Scientist: The target is a DUF4911 domain-containing protein from Bdellovibrionota: MANPSKSTPMNIPNDPTQSILKWIRLRSEDSAFVYTVLEASEGVCAYSTLEHRPGDRHRDIELIVPIGFISEVDRILADLVTQLEGECYVLPESPESKQNS

The starting nanobody, numbered sequentially like the target, is: QVQLVESGGGLVRTGGSLRLSCAASGSISDFLVFKWYRQAPGLQREWIATILDERTTSYASSVEGRFTGSRENEETVYLYLNNLEPEDTAVYYCEVEDIRTDPTYWGQGTQVTVSS

Predicted starting complex, target first:
């Protein structure tokens, strides 16, 4: 066979419309402040609050961050962590396994 | 059922150093966040540090630059206390939060006493 397997690398361009996910955890009493900061940042990422139960002491927020805005979002999140003295923190993966009640 | 064991406290002179440890065991998930607190007699419990993973640790301003948190593995963290002063005298507590299941657990505390 003169045509070896065509393992030609796909020419996948960097796509500035691609997004990644980030997650943060915060105390429930800080949620209004954090939402205000995220709403002011509407142009750089989208966010949604993940499921929680009444009485939970925390809130988890999922952010959808376009590739081109990762650095700006990281600065915003670092500022939040500093302002809330470590009671807000960025999770390295989704917290979503808490389905049992 | 999660059990926490803190250790490493003791008596040390001003300017000295100690290493505290906190080890979690039992029915734990793959997603734990450790926090250190301290409480001096007659004062409210004070947050000191949050250790998320090997690269992510945050500190209260009162200890930043002097205390260093590190994570040995998924179940064990350390807190290195450097340049200790008498005002650092307190019982130091470890708290672990299981992110997957949402419960938190506290250790019994370990006494740190800094003499002049």
């Amino acid at each position: 066979m003169a045509n070896p397997s065509k393992s030609t690398p796909m020419n996948i361009p960097n796509d500035p419309t691609q997004s990644i996910l980030k997650w943060i955890r915060l105390r429930s009493e800080d949620s209004a402040f954090v939402y205000t900061v995220l709403e002011a940042s509407e142009g750089v990422c989208a966010y949604s609050t993940l499921e929680h139960r009444p009485g939970d002491r925390h809130r988890d927020i999922e952010l959808i961050v376009p590739i081109g805005f990762i650095s700006e979002v990281d600065r915003i999140l670092a500022d939040l962590v500093t302002q809330l003295e470590g009671e807000c923190y960025v999770l390295p993966e989704s917290p979503e396994s808490k389905q049992n009640s | 059922q999660v059990q926490l064991v803190e250790s490493g406290g003791g008596l040390v002179r001003t300017g000295g150093s100690l290493r505290l440890s906190c080890a979690a065991s039992g029915s734990i998930s793959d997603f734990l966040v450790f926090k250190w607190y301290r409480q001096a007699p007659g004062l409210q419990r004070e947050w000191i540090a949050t250790i998320l993973d090997e690269r992510t640790t945050s500190y209260a301003s009162s200890v930043e630059g002097r205390f260093t948190g590190s994570r040995e593995n998924e179940e064990t963290v350390y807190l290195y206390l450097n340049n200790l002063e008498p005002e650092d005298t307190a019982v130091y507590y470890c708290e672990v939060e299981d992110i997957r299941t949402d419960p938190t657990y506290w250790g019994q505390g370990t006494q740190v006493t800094v003499s002049s």

Colleague: Every structure and binding outcome here is predicted, and none is measured.

Scientist: What does T56I, in the nanobody's CDR2, do?

Colleague: Computed binding is essentially unchanged. Thr56 has no lasting contact with the target, while isoleucine rests against the target's Pro92. That added nonpolar contact apparently counts for little, so the starting design remains the parent sequence.

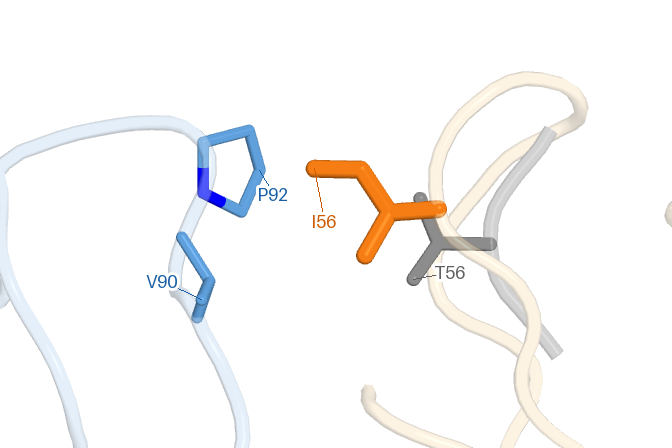
T56I near the target's Val90 and Pro92, with the old side chain gray, the new one orange and target residues blue. Dashes in these pictures mark polar contacts in a single prediction; the text counts only contacts that most of the models share.

Scientist: And D102T, in CDR3?

Colleague: It ranks about level, and Asp102 stays. Threonine still packs against the target's His58 but gives up a hydrogen bond to it and a salt bridge with Arg25. It also removes a negative charge near the target's Asp56, which may offset those losses.

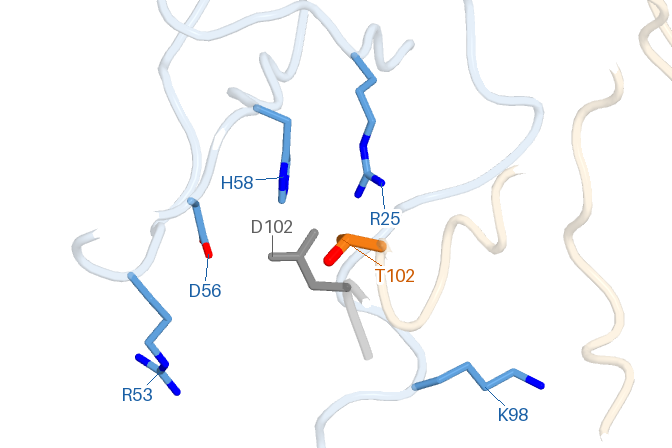
D102T with the target's Arg25, Asp56 and His58.

Scientist: How does S58N fare in CDR2?

Colleague: It brings a predicted gain and joins the parent sequence. Serine only grazes the target's Val81 and Gly86, whereas the longer asparagine settles against Val81, plausibly filling a small gap. The binder's Phe31 also picks up the target's Pro95.

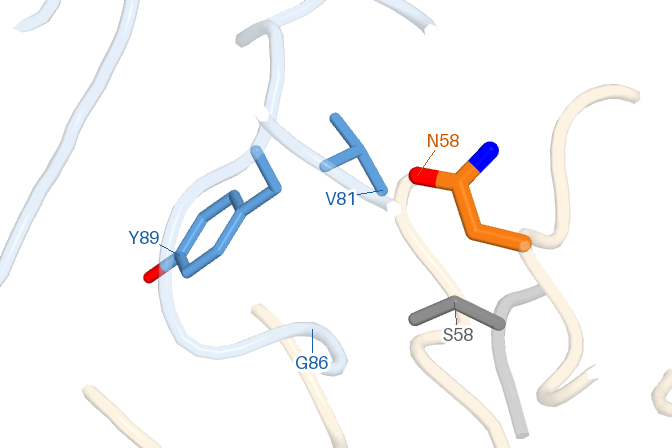
S58N with the target's Val81, Gly86 and Tyr89.

Scientist: What about R100Y in CDR3?

Colleague: That is a large predicted loss, so arginine stays. Arg100 forms a salt bridge with the target's Glu93 and hydrogen bonds to the backbone of Ser94, Pro95 and Glu96. With tyrosine, no reliable pose emerges, suggesting that this acidic loop favors a flexible, positively charged partner.

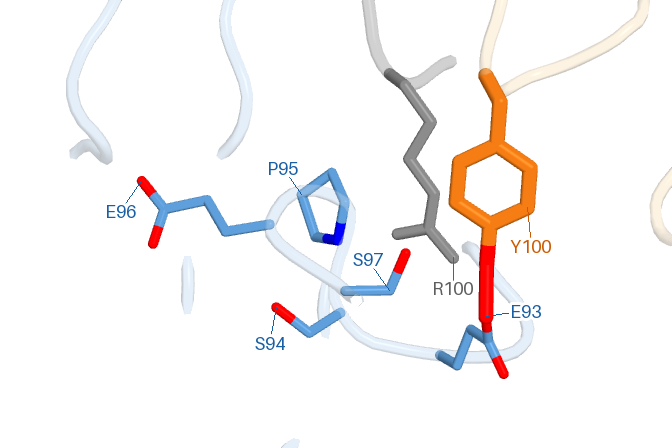
R100Y beside the target's loop from Glu93 to Ser97.

Scientist: What happens with P103R, also in CDR3?

Colleague: The modelled interaction gets stronger, and the mutation is carried forward. Proline has no steady contact, and arginine merely brushes the target's Arg57. Meanwhile the binder's Glu97 loses its salt bridge with Arg25 and packs against Tyr89. Removing proline may let the loop rearrange, but the contacts don't clearly explain the gain.

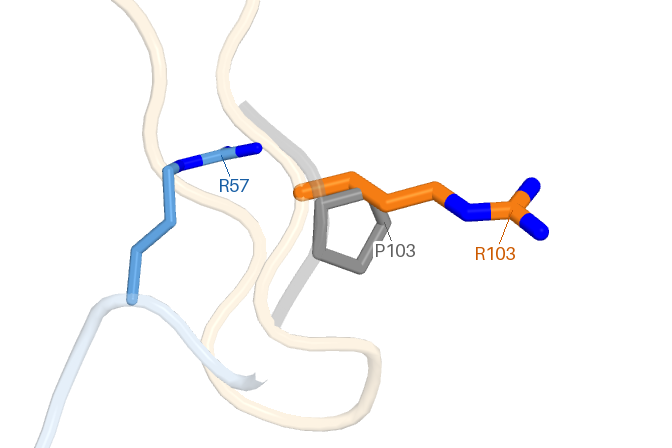
P103R near the target's Arg57.

Scientist: And I99V in the same loop?

Colleague: Computed binding hardly moves, and Ile99 stays. Valine keeps the backbone hydrogen bond to the target's Arg25 and the packing against Arg25, Leu91 and Pro95. Only the contact with Tyr89 goes, and it seems dispensable.

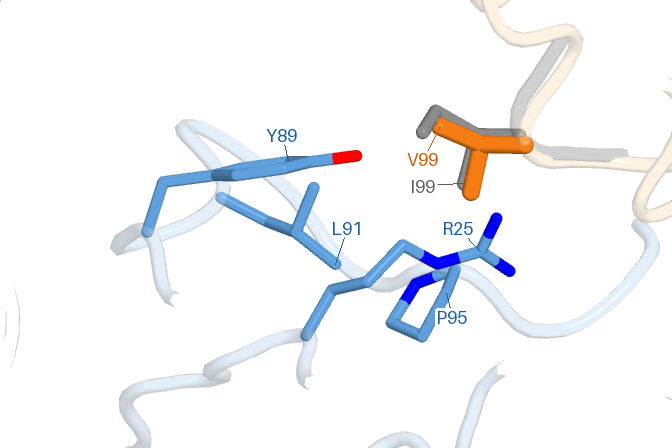
I99V with the target's Arg25, Tyr89, Leu91 and Pro95.

Scientist: Back in CDR2, what does N58F do?

Colleague: It ranks far lower, so Asn58 is retained. Both residues pack against the target's Val81, and the binder's Lys35 even adds contact with Tyr89. The contacts leave the loss unexplained, though the ring may be too bulky for a spot that suits asparagine.

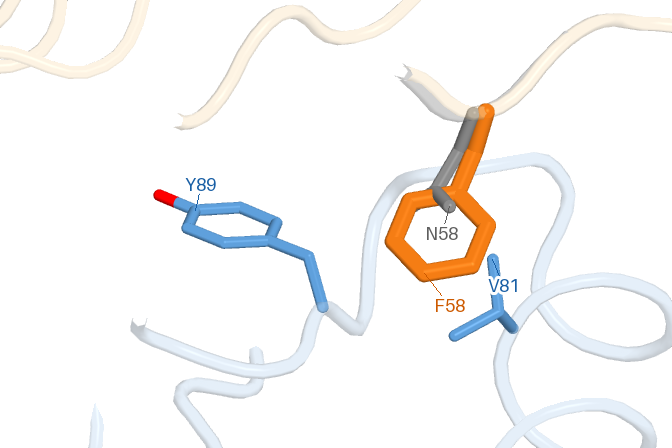
N58F with the target's Val81 and Tyr89.

Scientist: How about E97Y in CDR3?

Colleague: Computed binding goes up, and Tyr97 enters the parent sequence. Glutamate hydrogen bonds to the target's Tyr89 but sits near the like-charged Glu87. Tyrosine removes that repulsion, packs against Tyr89 and Arg25, and hydrogen bonds to Arg25, all of which probably helps. The binder's Lys35 now hydrogen bonds to Tyr89, while its Leu52 shifts from Tyr89 to Leu91.

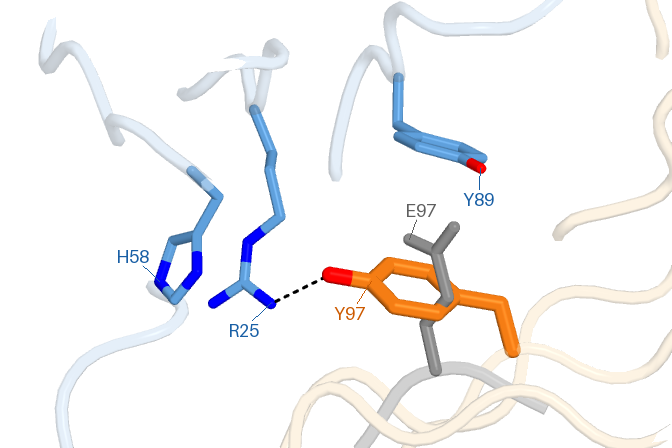
E97Y with the target's Arg25, His58 and Tyr89.

Scientist: What comes of D102G in CDR3?

Colleague: The result is a large predicted loss, with no dependable pose, and the mutation is dropped. Asp102 hydrogen bonds to and packs against the target's His58. Glycine has no side chain for either job and may also loosen the loop.

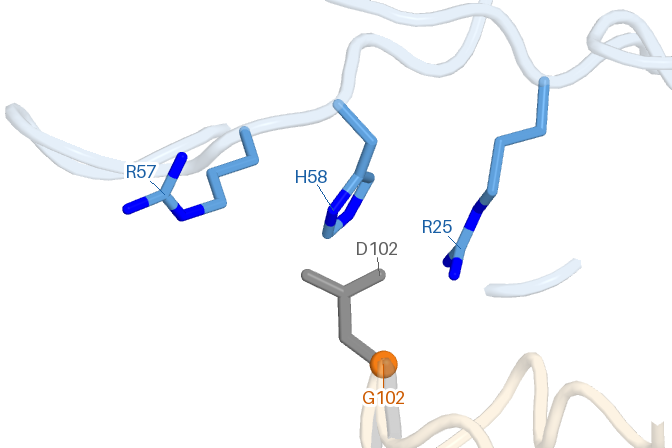
D102G laid onto the earlier design's pose, with the target's Arg25, Arg57 and His58.

Scientist: What does T56I do in the current parent sequence?

Colleague: It ranks about the same and is not kept. Threonine now skims the target's Val90, and isoleucine packs against both Val90 and Pro92. Extra nonpolar contact here again seems to add little.

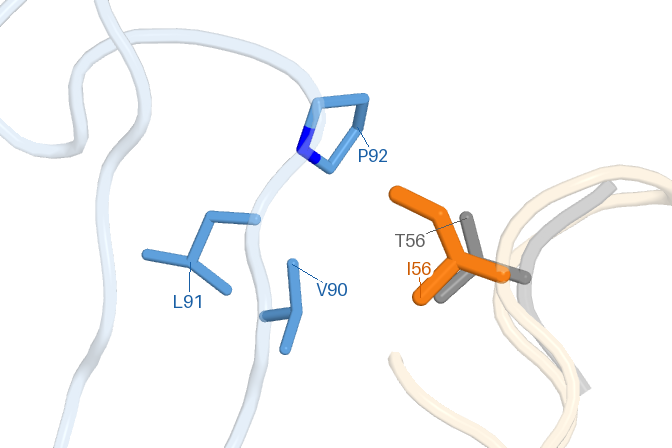
T56I with the target's Val90, Leu91 and Pro92.

Scientist: And Y97F in CDR3?

Colleague: The modelled interaction gets much weaker, with no convincing pose, so tyrosine stays. Phenylalanine keeps the ring that lies against the target's Arg25 and Tyr89 but lacks the hydroxyl. That points to the hydrogen bond with Arg25 as an important part of tyrosine's contribution.

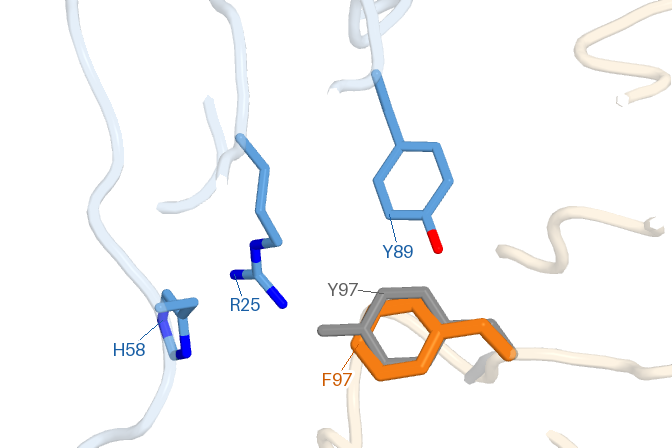
Y97F with the target's Arg25, His58 and Tyr89.

Scientist: What about D102E in the same loop?

Colleague: Computed binding goes down sharply, and Asp102 remains. Glutamate keeps the hydrogen bond and packing with the target's His58 and adds a salt bridge with Arg57. Those contacts don't account for the loss; perhaps the longer side chain fits only with strain.

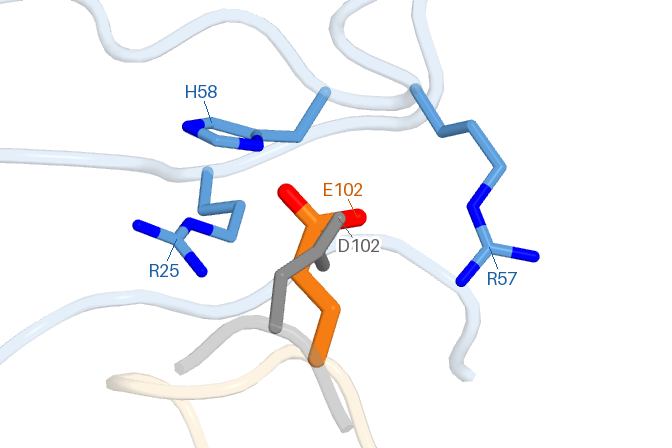
D102E with the target's Arg25, Arg57 and His58.

Scientist: How does I99V fare with Tyr97 nearby?

Colleague: There is no clear predicted change, and isoleucine stays. Valine stops packing against the target's Arg25 but keeps the backbone hydrogen bond to it and the contact with Leu91. Either branched side chain appears adequate.

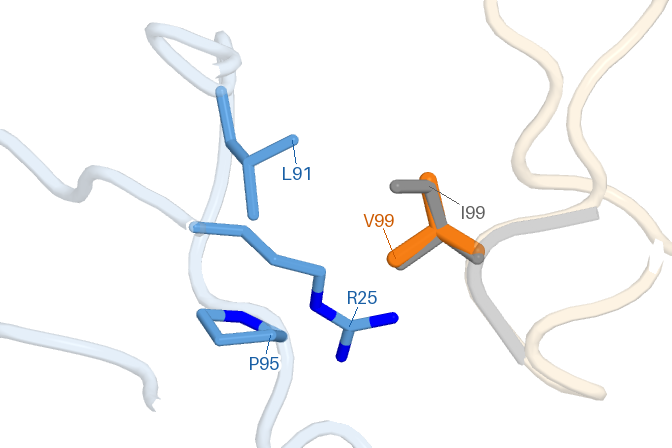
I99V with the target's Arg25, Leu91 and Pro95.

Scientist: In CDR1, what does V33A do?

Colleague: This variant is expected to be a much weaker binder and is set aside. Alanine still touches the target's Tyr89, as valine does, but presumably covers less of the ring. A new salt bridge between the binder's Asp30 and the target's Lys98 doesn't compensate, and the binder's Arg100 now lies near that same positive charge.

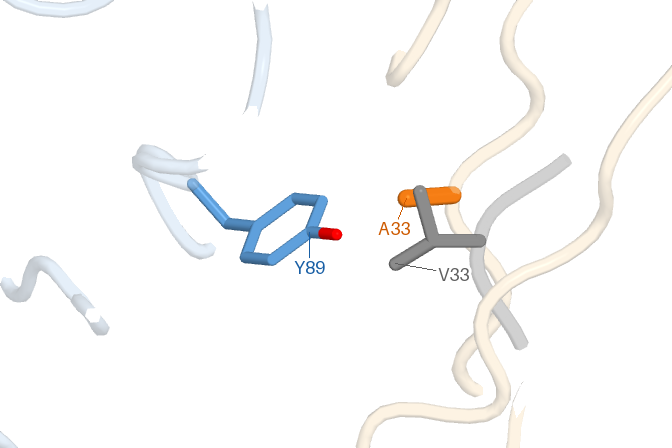
V33A beside the target's Tyr89.

Scientist: And V33W?

Colleague: It ranks far lower, so Val33 stays. The nanobody takes a different pose, with tryptophan against the target's Arg25 and Glu87 instead of Tyr89. Taken with alanine, this suggests a space beside Tyr89 that is about the size of valine.

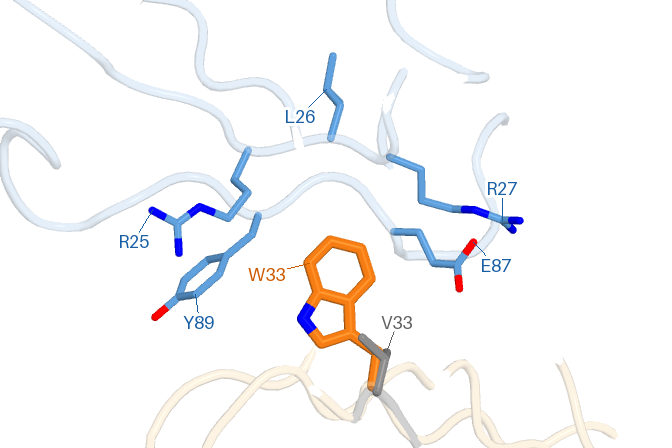
V33W with the old binder laid onto the new pose, showing the target's Arg25, Glu87 and Tyr89.

Scientist: What happens with D102N in CDR3?

Colleague: It gives a predicted loss and is not adopted. Asparagine packs against the target's His58 without aspartate's hydrogen bond, and the binder's Leu52 loses Leu91. That bond can't be the whole story, since threonine dropped it harmlessly in an earlier parent sequence and glutamate keeps it yet ranks far lower.

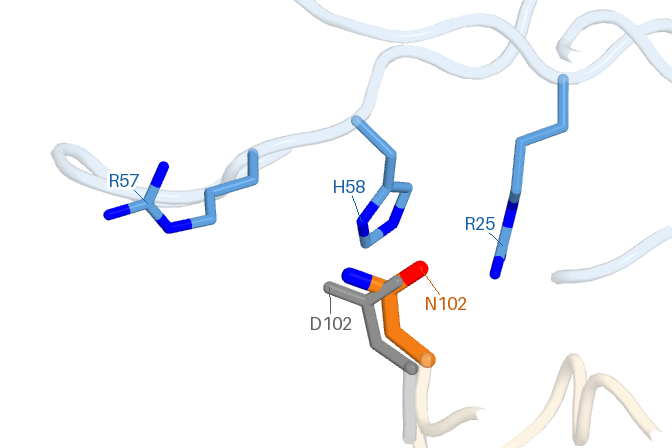
D102N with the target's Arg25, Arg57 and His58.

Scientist: How about D53W in CDR2?

Colleague: The modelled interaction gets weaker, and Asp53 stays. Tryptophan packs against the target's Pro92, which aspartate only grazes, but the binder's neighboring Leu52 loses both Leu91 and Pro92. The big ring may displace more useful packing than it supplies.

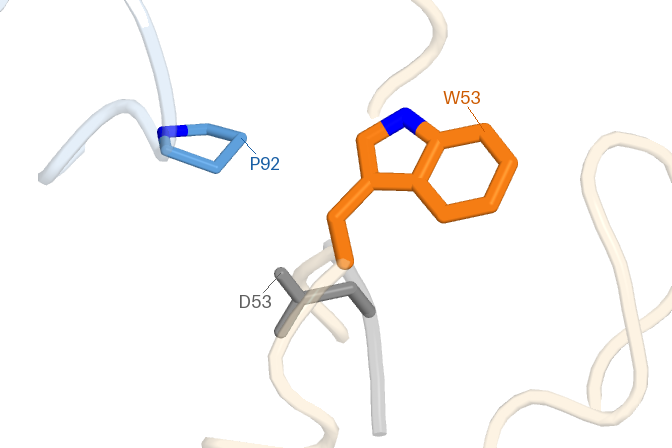
D53W beside the target's Pro92.

Scientist: And Y97R in CDR3?

Colleague: Computed binding goes down steeply, so Tyr97 is kept. Arginine hydrogen bonds to the target's Tyr89 but loses tyrosine's packing and its bond to Arg25, possibly because the two arginines repel. The pose shifts, breaking the hydrogen bonds from the binder's Lys35 to Tyr89 and from its Tyr37 to Glu87.

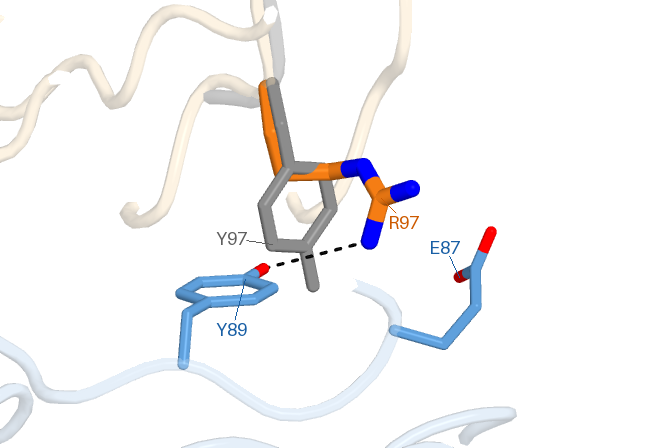
Y97R with the old binder laid onto the new pose, showing the target's Glu87 and Tyr89.

Scientist: Which design ranks highest overall?

Colleague: The one carrying S58N, E97Y and P103R. It ranks far higher than the start and has a confidently predicted interface: QVQLVESGGGLVRTGGSLRLSCAASGSISDFLVFKWYRQAPGLQREWIATILDERTTNYASSVEGRFTGSRENEETVYLYLNNLEPEDTAVYYCEVYDIRTDRTYWGQGTQVTVSS

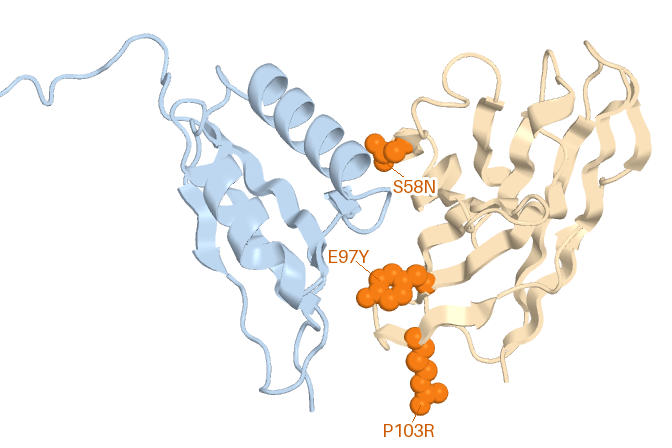
The final complex, with the target pale blue, the binder pale orange and the side chains that differ from the start as orange spheres.

Scientist: So what does this target want from a binder?

Colleague: The predictions favor a close fit over the target's strand residues Arg25, Tyr89 and Leu91. On the binder, that means tyrosine with its hydroxyl at 97, valine at 33, and isoleucine or valine at 99. Phe31 and Leu52 cover the target's Leu91 and Pro92, while Trp47 and a modestly sized Asn58 meet its Val81.

Polar partners surround that packing: the binder's Arg100 pairs with Glu93, Lys35 and Tyr37 with Glu87, and Asp102 with His58. Arginine is favored over proline at 103, for unclear reasons.

The predictions disfavor large aromatics at binder positions 33, 53, 58 and 100, alanine at 33, phenylalanine or arginine at 97, and glycine, glutamate or asparagine at 102. An added contact, even a salt bridge, does not by itself make a design rank higher.